Single swaps in a minibinder against dihydroneopterin triphosphate pyrophosphatase

The target is dihydroneopterin triphosphate pyrophosphatase.

Target sequence: MSRYKRPVSVLVVIHTPDLQVLLLERAAHAGYWQSVTGSQEAGEQLPATALREVGEETGIVAVAADLRDWQLSNHYEIFAEWRHRYAPGVRYNTEHVFSLQMRTPVPVTLAPGEHLAYCWLPWREAAARCFSSSNREAILMLPERLARRGP

Starting binder sequence: SDAEELKQVIKDVNELIANPNVSPETKRKLRAILNQIKEDYKYFMIYLTSAIENGESEEVIIEIIAIYIRAVRLLMKRSRKFMKKVRKKLAEQ

A model of the two together, with the target as the first chain:
Amino acid sequence: MSRYKRPVSVLVVIHTPDLQVLLLERAAHAGYWQSVTGSQEAGEQLPATALREVGEETGIVAVAADLRDWQLSNHYEIFAEWRHRYAPGVRYNTEHVFSLQMRTPVPVTLAPGEHLAYCWLPWREAAARCFSSSNREAILMLPERLARRGP
Amino acid sequence: SDAEELKQVIKDVNELIANPNVSPETKRKLRAILNQIKEDYKYFMIYLTSAIENGESEEVIIEIIAIYIRAVRLLMKRSRKFMKKVRKKLAEQ
């Protein structure tokens, strides 16, 4: 079994219909807030990666029906300090964007050592709080994505 | 009961926070557990109260309670596992 991370990951924007958005504070970088994110495991389809990471990072038990694949990916260079986690020659990660709709904000159970805190924020505040530009931009796309699904 | 177990988790977390041999970084993670307990209860009470005031069905109210209970149980499980790692590290010092 390979011990290297796969250079394919998910970003899962968790939100309510009225655009409350869940953010998690990184334990490794206090003050850095983000949506759920994580690498695909061997043999795993991306929707399964998304559901697994949501469960691991938040304790939310989600169903595939509430998960939306945006068919949108972000390519970024892996920071030199993290390169050792990937096989030699791997320089770029591809991040696939999903959203997960919850009916209301819910209690979250964090993985100790990964995240310190969580909050639910109105979407514009959540976008402004995000460390990552791709995460911020995904959150700002929510109203457009939800309008596609309205009655 | 879950209430008694949660009280014990809180006591155990506070004991480790008070231990001078626990690093500041580890104490920050332990305090995050206590804050998470408070946040989970806050969101539970907000949504339970709102559901009752809005006349939501018994099924919705039961679901809100079940989500909270599941969150508390998972938090206790993860917190105990983390505290076990902290105690093992202290014993190795």
């Amino acid at each position: 079994m390979s011990r290297y991370k796969r250079p394919v990951s998910v970003l899962v924007v968790i939100h309510t219909p009225d655009l409350q958005v869940l953010l998690l504070e990184r334990a490794a970088h206090a003050g850095y807030w983000q949506s759920v994110t994580g690498s695909q495991e061997a043999g795993e389809q991306l929707p399964a990666t998304a559901l697994r990471e949501v469960g691991e990072e938040t304790g939310i038990v989600a169903v595939a029906a509430d998960l939306r694949d945006w068919q949108l990916s972000n390519h970024y260079e892996i920071f030199a300090e993290w390169r050792h986690r990937y096989a030699p020659g791997v320089r770029y990660n591809t991040e696939h964007v999903f959203s997960l709709q919850m009916r209301t904000p819910v209690p979250v159970t964090l993985a100790p050592g990964e995240h310190l805190a969580y909050c639910w924020l109105p979407w514009r505040e959540a976008a402004a709080r995000c460390f990552s530009s791709s995460n911020r931009e995904a959150i700002l796309m929510l109203p457009e994505r939800l309008a596609r699904r309205g009655p | 009961s879950d209430a008694e177990e949660l009280k014990q988790v809180i006591k155990d977390v506070n004991e480790l926070i008070a231990n001078p041999n626990v690093s500041p970084e580890t104490k920050r993670k332990l305090r995050a557990i206590l804050n998470q307990i408070k946040e989970d209860y806050k969101y539970f009470m907000i949504y339970l109260t709102s559901a009752i005031e809005n006349g939501e069905s018994e099924e919705v109210i039961i679901e809100i309670i079940a989500i909270y209970i599941r969150a508390v149980r998972l938090l206790m499980k993860r917190s105990r596992k983390f505290m076990k790692k902290v105690r093992k590290k202290l014993a190795e010092q």

All structures and binding effects here are predictions from modelled interfaces, not measurements.

The first mutant is F82M, in the binder's third helix, where Phe82 rests against the target's loop residue Pro112. The variant is a drop, predicted to bind far worse than the parent sequence, which is the starting design. It cannot be placed on the target with confidence, so there are no new contacts to read. A flexible methionine may be a poor substitute for a ring that lies against proline.

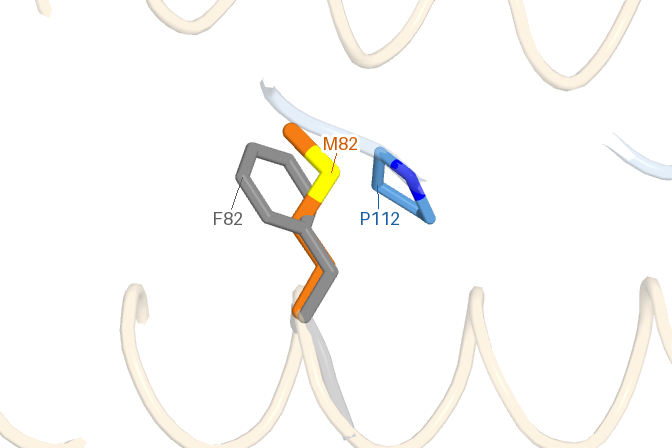
F82M beside target Pro112, with the variant laid onto the parent's pose, the old side chain gray, the new one orange and the target blue. Only one of the repeated predictions is pictured each time, with dashes for its possible hydrogen bonds; some don't hold up in repeat predictions, and the text doesn't count them.

Next is R78D, a turn earlier on that helix. Binder Arg78 hydrogen bonds to the backbone of target Gly55, Glu56, Thr109 and Leu110, and lies against Pro112. Predicted affinity after the swap stands far below the parent's, again with no reliable placement. The likely trouble is a negative charge facing backbone carbonyl oxygens that welcome arginine's hydrogen bond donors.

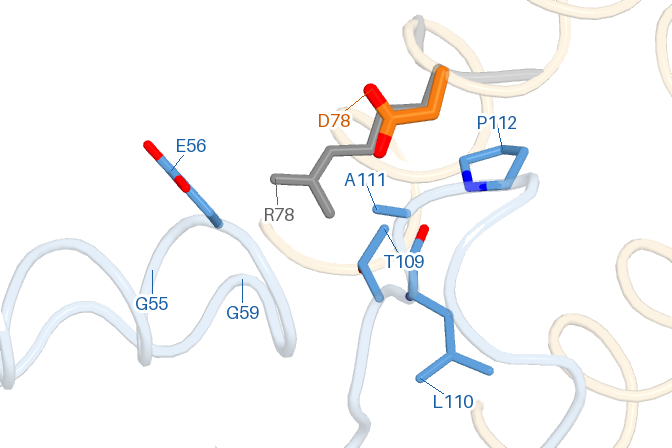
R78D laid onto the parent's pose, with target residues including Gly55, Glu56, Thr109, Leu110 and Pro112.

E39N changes the binder's second helix, where Glu39 leans on Tyr118 in a target strand. This mutant classifies as neutral for predicted affinity, and the parent stays. Asn39 keeps the contact and adds a hydrogen bond to the Tyr118 backbone. That bond may only repay the cost of taking the amide out of water.

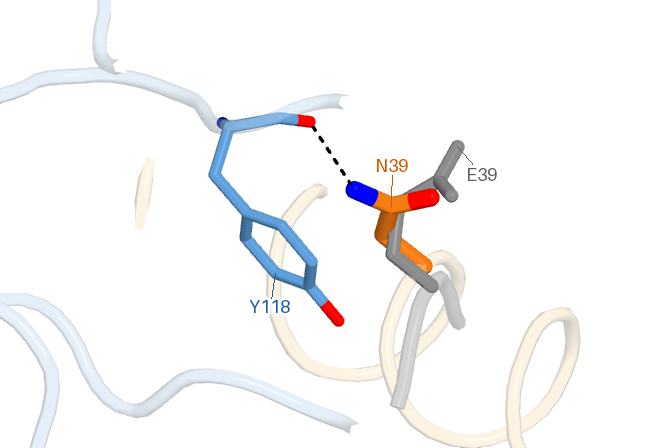
E39N next to target Tyr118.

A71T alters a third-helix residue of the binder, Ala71, whose backbone hydrogen bonds to target Thr109. Introduced here, the swap is a predicted setback for binding and is dropped. Thr71 only grazes target Pro107, Val108 and Thr109, and the hydrogen bond goes, although binder Tyr43 picks up target Pro107. Branching so close to the helix backbone probably hinders the approach to Thr109.

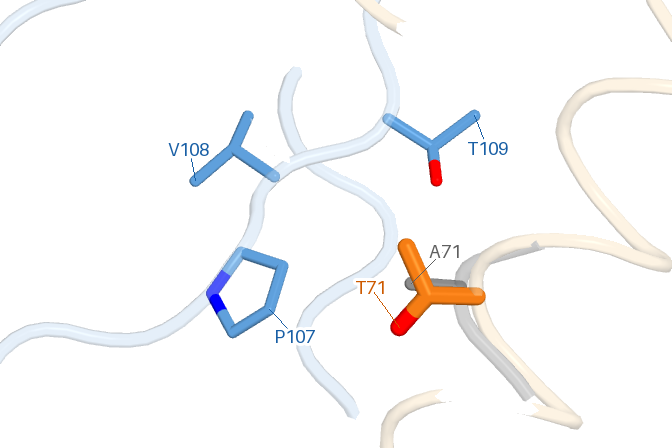
A71T with target Pro107, Val108 and Thr109.

E39T returns to binder Glu39 and its contact with target Tyr118. The variant is a keeper, predicted to bind better, and becomes the parent sequence. Thr39 touches the same tyrosine, so the contacts do not explain the gain. Its methyl group may suit the aromatic ring better than either glutamate or asparagine does.

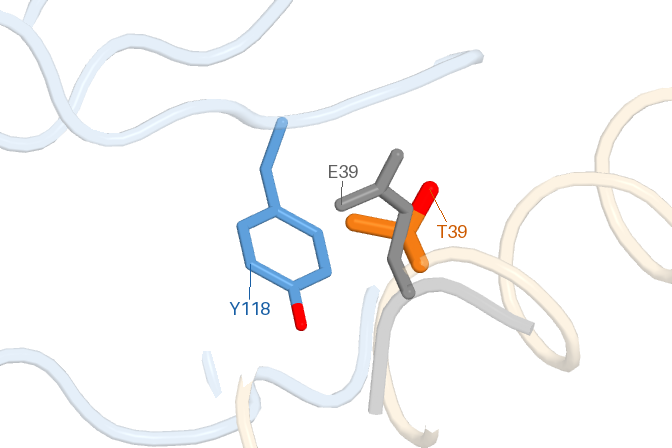
E39T next to target Tyr118.

N35L sits in the second helix, where binder Asn35 just brushes target Leu116 and Ala117. Computed affinity is level with the parent's, and the swap is left behind. Leu35 makes the same faint contacts, suggesting that the position is too peripheral for a hydrophobic side chain to bury much surface.

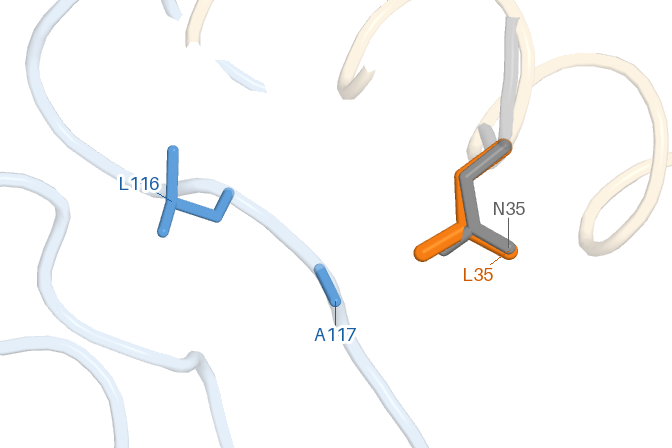
N35L with target Leu116 and Ala117.

F82K puts a positive charge in place of the binder phenylalanine that meets target Pro112. The prediction classes this mutant as affinity-reducing, and it is discarded. Lys82 finds no lasting partner, and the binder shifts. Its Lys29 leaves target Gly113, its Gln36 loses Thr109 and the hydrogen bond to Leu110, and its Tyr43 gains contacts along target Pro105, Val106 and Pro107. The Pro112 contact seems to help hold this end of the binder in position.

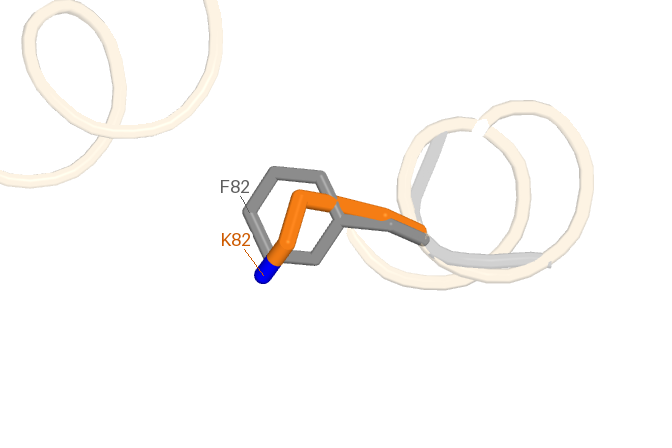
F82K, with the old binder laid onto the new pose and no target residue near enough to draw.

A71L places a larger hydrophobic group at binder Ala71, the backbone partner of target Thr109. It is a large setback for predicted binding, so alanine stays. Leu71 contacts target Pro107 and Thr109 but lacks the hydrogen bond. Binder Tyr47, Ile67 and Arg78 also lose their links to target Pro105, Val106 and Gly55, respectively. The branched bulk plausibly wedges the two surfaces apart.

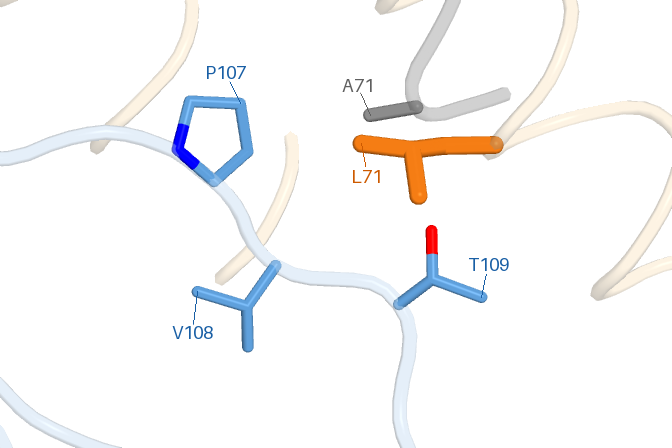
A71L with target Pro107, Val108 and Thr109.

Y47W enlarges a ring in the second helix, where binder Tyr47 lies against target Pro105. This variant is a keeper, with better predicted binding, and is the new parent. Trp47 spreads over target Thr104, Val106 and Pro107. Binder Tyr43 takes up Pro105, while binder Ile67 gives up Val106. The broader indole probably covers this largely nonpolar loop more fully.

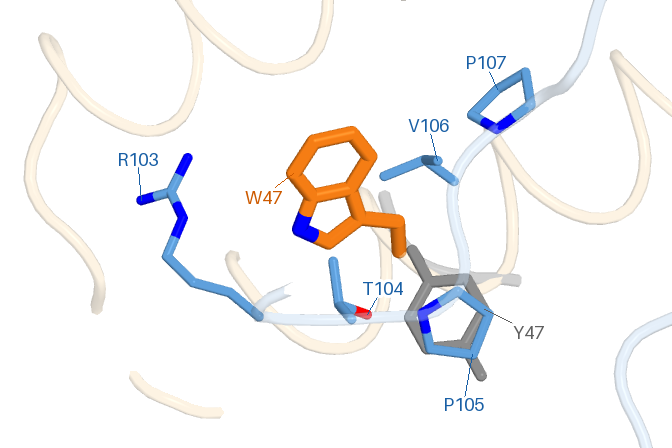
Y47W along the target loop from Arg103 to Pro107.

Q36N shortens a second-helix side chain by one methylene. Binder Gln36 touches target Thr109 and Leu110 and hydrogen bonds to the Leu110 backbone. Predicted affinity rises above the parent's, and the swap is carried forward. Asn36 bonds to the backbone of both Val108 and Leu110 and still touches Leu110. Binder Asp40 gains a bond to the Val108 backbone and binder Arg70 a contact with target Val61, while the salt bridge from binder Glu63 to target Arg103 disappears. The shorter amide appears better spaced for this exposed backbone, with less flexibility to lose.

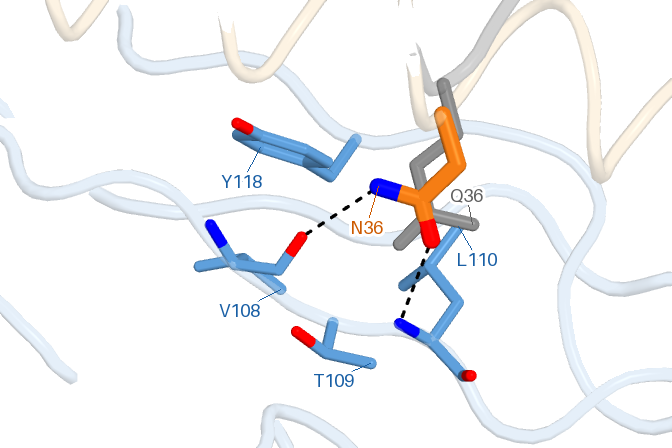
Q36N with target Val108, Thr109, Leu110 and Tyr118.

D40N removes a charge a turn further along. Binder Asp40 touches target Pro107 and hydrogen bonds to Tyr118 and the Val108 backbone. The mutant is classed as neutral in predicted affinity and is not adopted. Asn40 preserves all of this and also nestles against Tyr118, while binder Tyr43 loses target Cys119 and binder Arg70 loses target Val61. Size and hydrogen bonding seem to matter more here than charge.

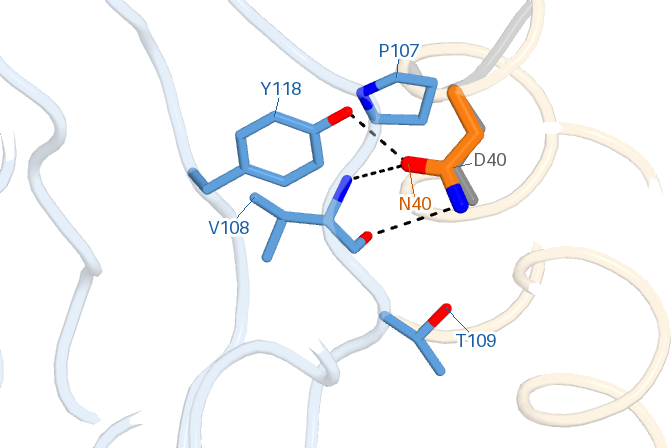
D40N with target Pro107, Val108, Thr109 and Tyr118.

F82D tries a short acid where binder Phe82 meets target Pro112. In the model it is a major setback for binding and is dropped. Asp82 holds no stable contact, and the binder moves. Its Lys29 leaves target Gly113, its Asn36 trades the Val108 and Leu110 backbone bonds for one to target Leu116, and its Tyr43 gains target Val106 and Pro107. Like lysine, aspartate seems to offer the proline too little nonpolar surface.

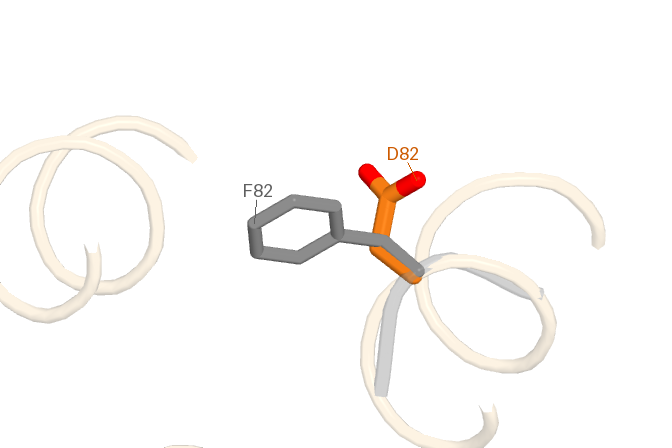
F82D, with the old binder laid onto the new pose and no target residue within drawing range.

R78V replaces binder Arg78, which now bonds to the backbone of target Gly55, Glu56 and Thr109 and touches Pro112. The variant shows no predicted gain or loss, and arginine stays. Val78 gives up the bonds but sits against Thr109 and Pro112. Binder Leu75 and Lys29 also reach those two residues, respectively, and the bridge from binder Glu63 to target Arg103 returns. Nonpolar contact apparently compensates, which suggests that R78D suffers from more than the loss of arginine's bonds.

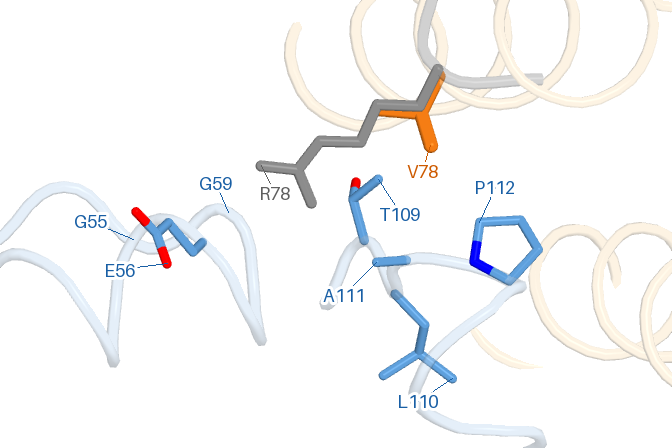
R78V with target residues including Gly55, Glu56, Thr109 and Pro112.

F82L offers a branched aliphatic group in place of the binder ring on target Pro112. Modelled affinity stands level with the parent's, which is retained. Leu82 only skims the proline. Binder Arg78 leaves Pro112 but bonds to the target's Leu110 backbone, and binder Lys29 and Leu75 gain target Pro112 and Thr109, respectively. A compact hydrophobic group may be enough to preserve the pose. The contacts do not show why methionine, tried in an earlier parent, fares so differently.

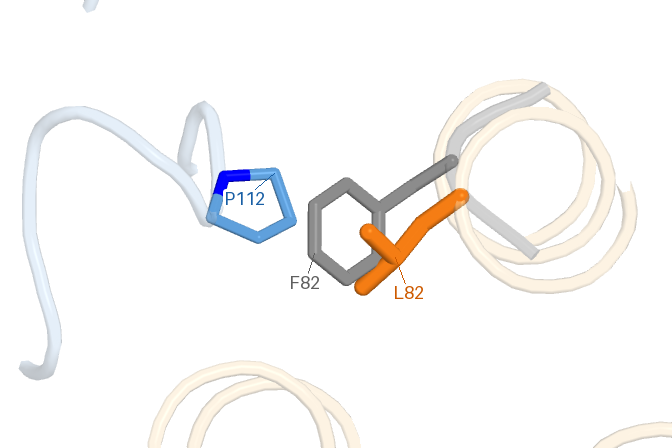
F82L beside target Pro112.

Y43Q removes a second-helix ring. Binder Tyr43 touches target Pro105, Tyr118, Cys119 and Trp120 and hydrogen bonds to the Trp120 backbone. The mutant classifies as neutral for computed affinity and is set aside. Gln43 leaves the strand and lies along target Pro105, Val106 and Pro107. Binder Leu75 gains target Thr109, and binder Arg70 loses target Val61. The loop contacts may offset those lost on the strand.

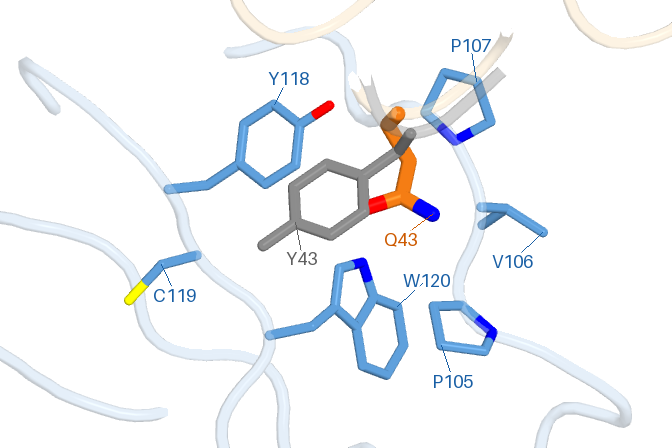
Y43Q with target Pro105 to Pro107 and Tyr118 to Trp120.

A71Q puts a long polar side chain at binder Ala71, whose backbone bonds to target Thr109. It is a neutral change for predicted binding, so alanine remains. Gln71 keeps that bond, adds side-chain bonds to Thr109 and the backbone of target Thr58 and Pro107, and touches Gly59, Pro107 and Val108. Binder Tyr43 and Arg70 lose target Cys119 and Val61, respectively. Unlike threonine or leucine, glutamine is slender near the helix and can probably thread past the loop, though burying its amide may cancel the benefit.

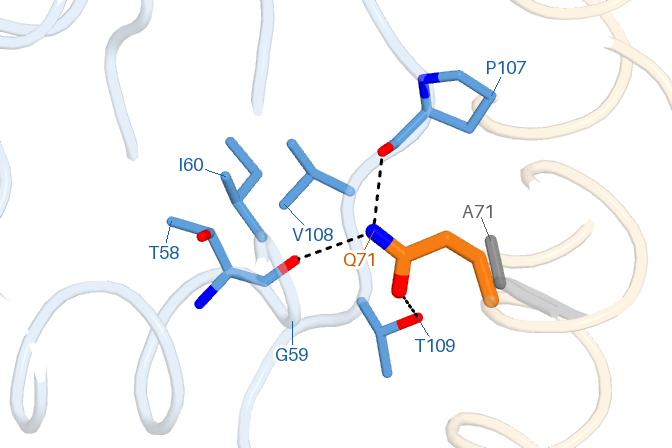
A71Q with target Thr58 to Ile60 and Pro107 to Thr109.

E63P changes binder Glu63 in the third helix, which has no persistent target contact in this parent. Predicted affinity is about level, and the swap is not kept. Pro63 makes no lasting contact either, and binder Arg70 loses target Val61. Proline often disrupts helices, but this position seems to contribute little to the interface.

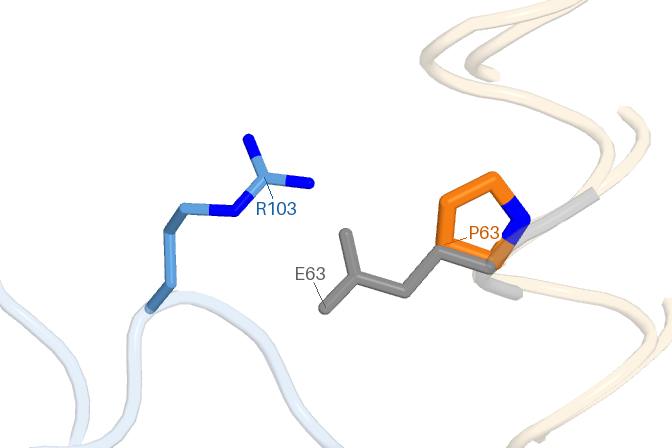
E63P with target Arg103.

K29R exchanges one basic residue for another in the second helix, where binder Lys29 touches target Gly113. The mutant is classed as neutral in predicted affinity, and lysine stays. Arg29 touches target Ala27, Pro112 and Gly113 and bonds to the Gly113 backbone. The bridge from binder Glu63 to target Arg103 reappears, but binder Arg70 and Arg78 lose target Val61 and Pro112, respectively. The gains and losses plausibly balance.

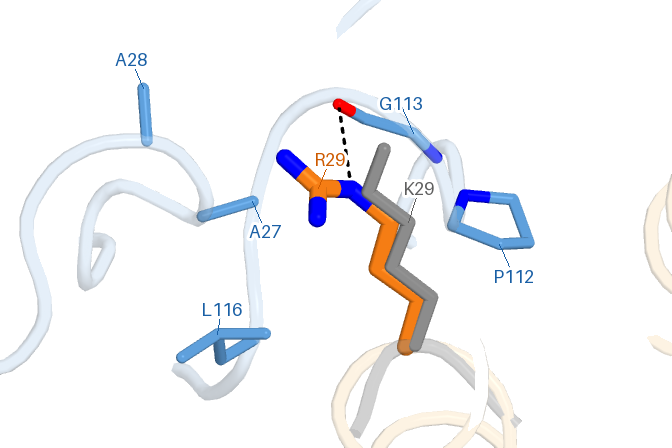
K29R with target residues including Ala27, Pro112 and Gly113.

The best design overall carries Q36N+E39T+Y47W. It is predicted to bind far better than the starting design, and its interface is modelled with confidence.

Final binder sequence: SDAEELKQVIKDVNELIANPNVSPETKRKLRAILNNIKTDYKYFMIWLTSAIENGESEEVIIEIIAIYIRAVRLLMKRSRKFMKKVRKKLAEQ

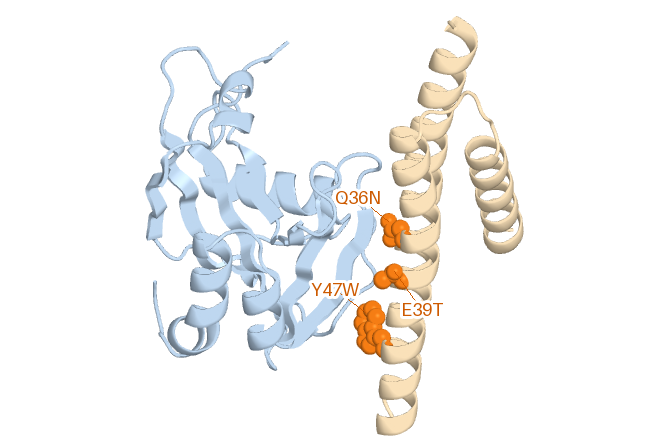
The whole final complex, with the target pale blue, the binder pale orange and the side chains that differ from the start as orange spheres.

The predictions favor a binder that follows the target's loop from Thr104 to Gly113 and the neighboring strand from Leu116 to Trp120. On the binder's second helix, they favor a broad aromatic at 47 over the loop's valine and proline, and threonine at 39 against target Tyr118. They also favor short hydrogen bonding groups facing the exposed backbone around target Val108 and Leu110: asparagine at 36, and aspartate or asparagine at 40. Position 43 takes tyrosine or glutamine.

On the third helix, position 71 should preserve its backbone bond to target Thr109, as alanine and glutamine do. Position 78 accepts arginine for backbone bonds or valine for nonpolar contact, and position 82 wants phenylalanine or leucine near target Pro112. The predictions argue against threonine or leucine at 71, aspartate at 78, and methionine or either charge at 82. The swaps tried at 29, 35 and 63 change little, and added contacts alone do not ensure better predicted binding.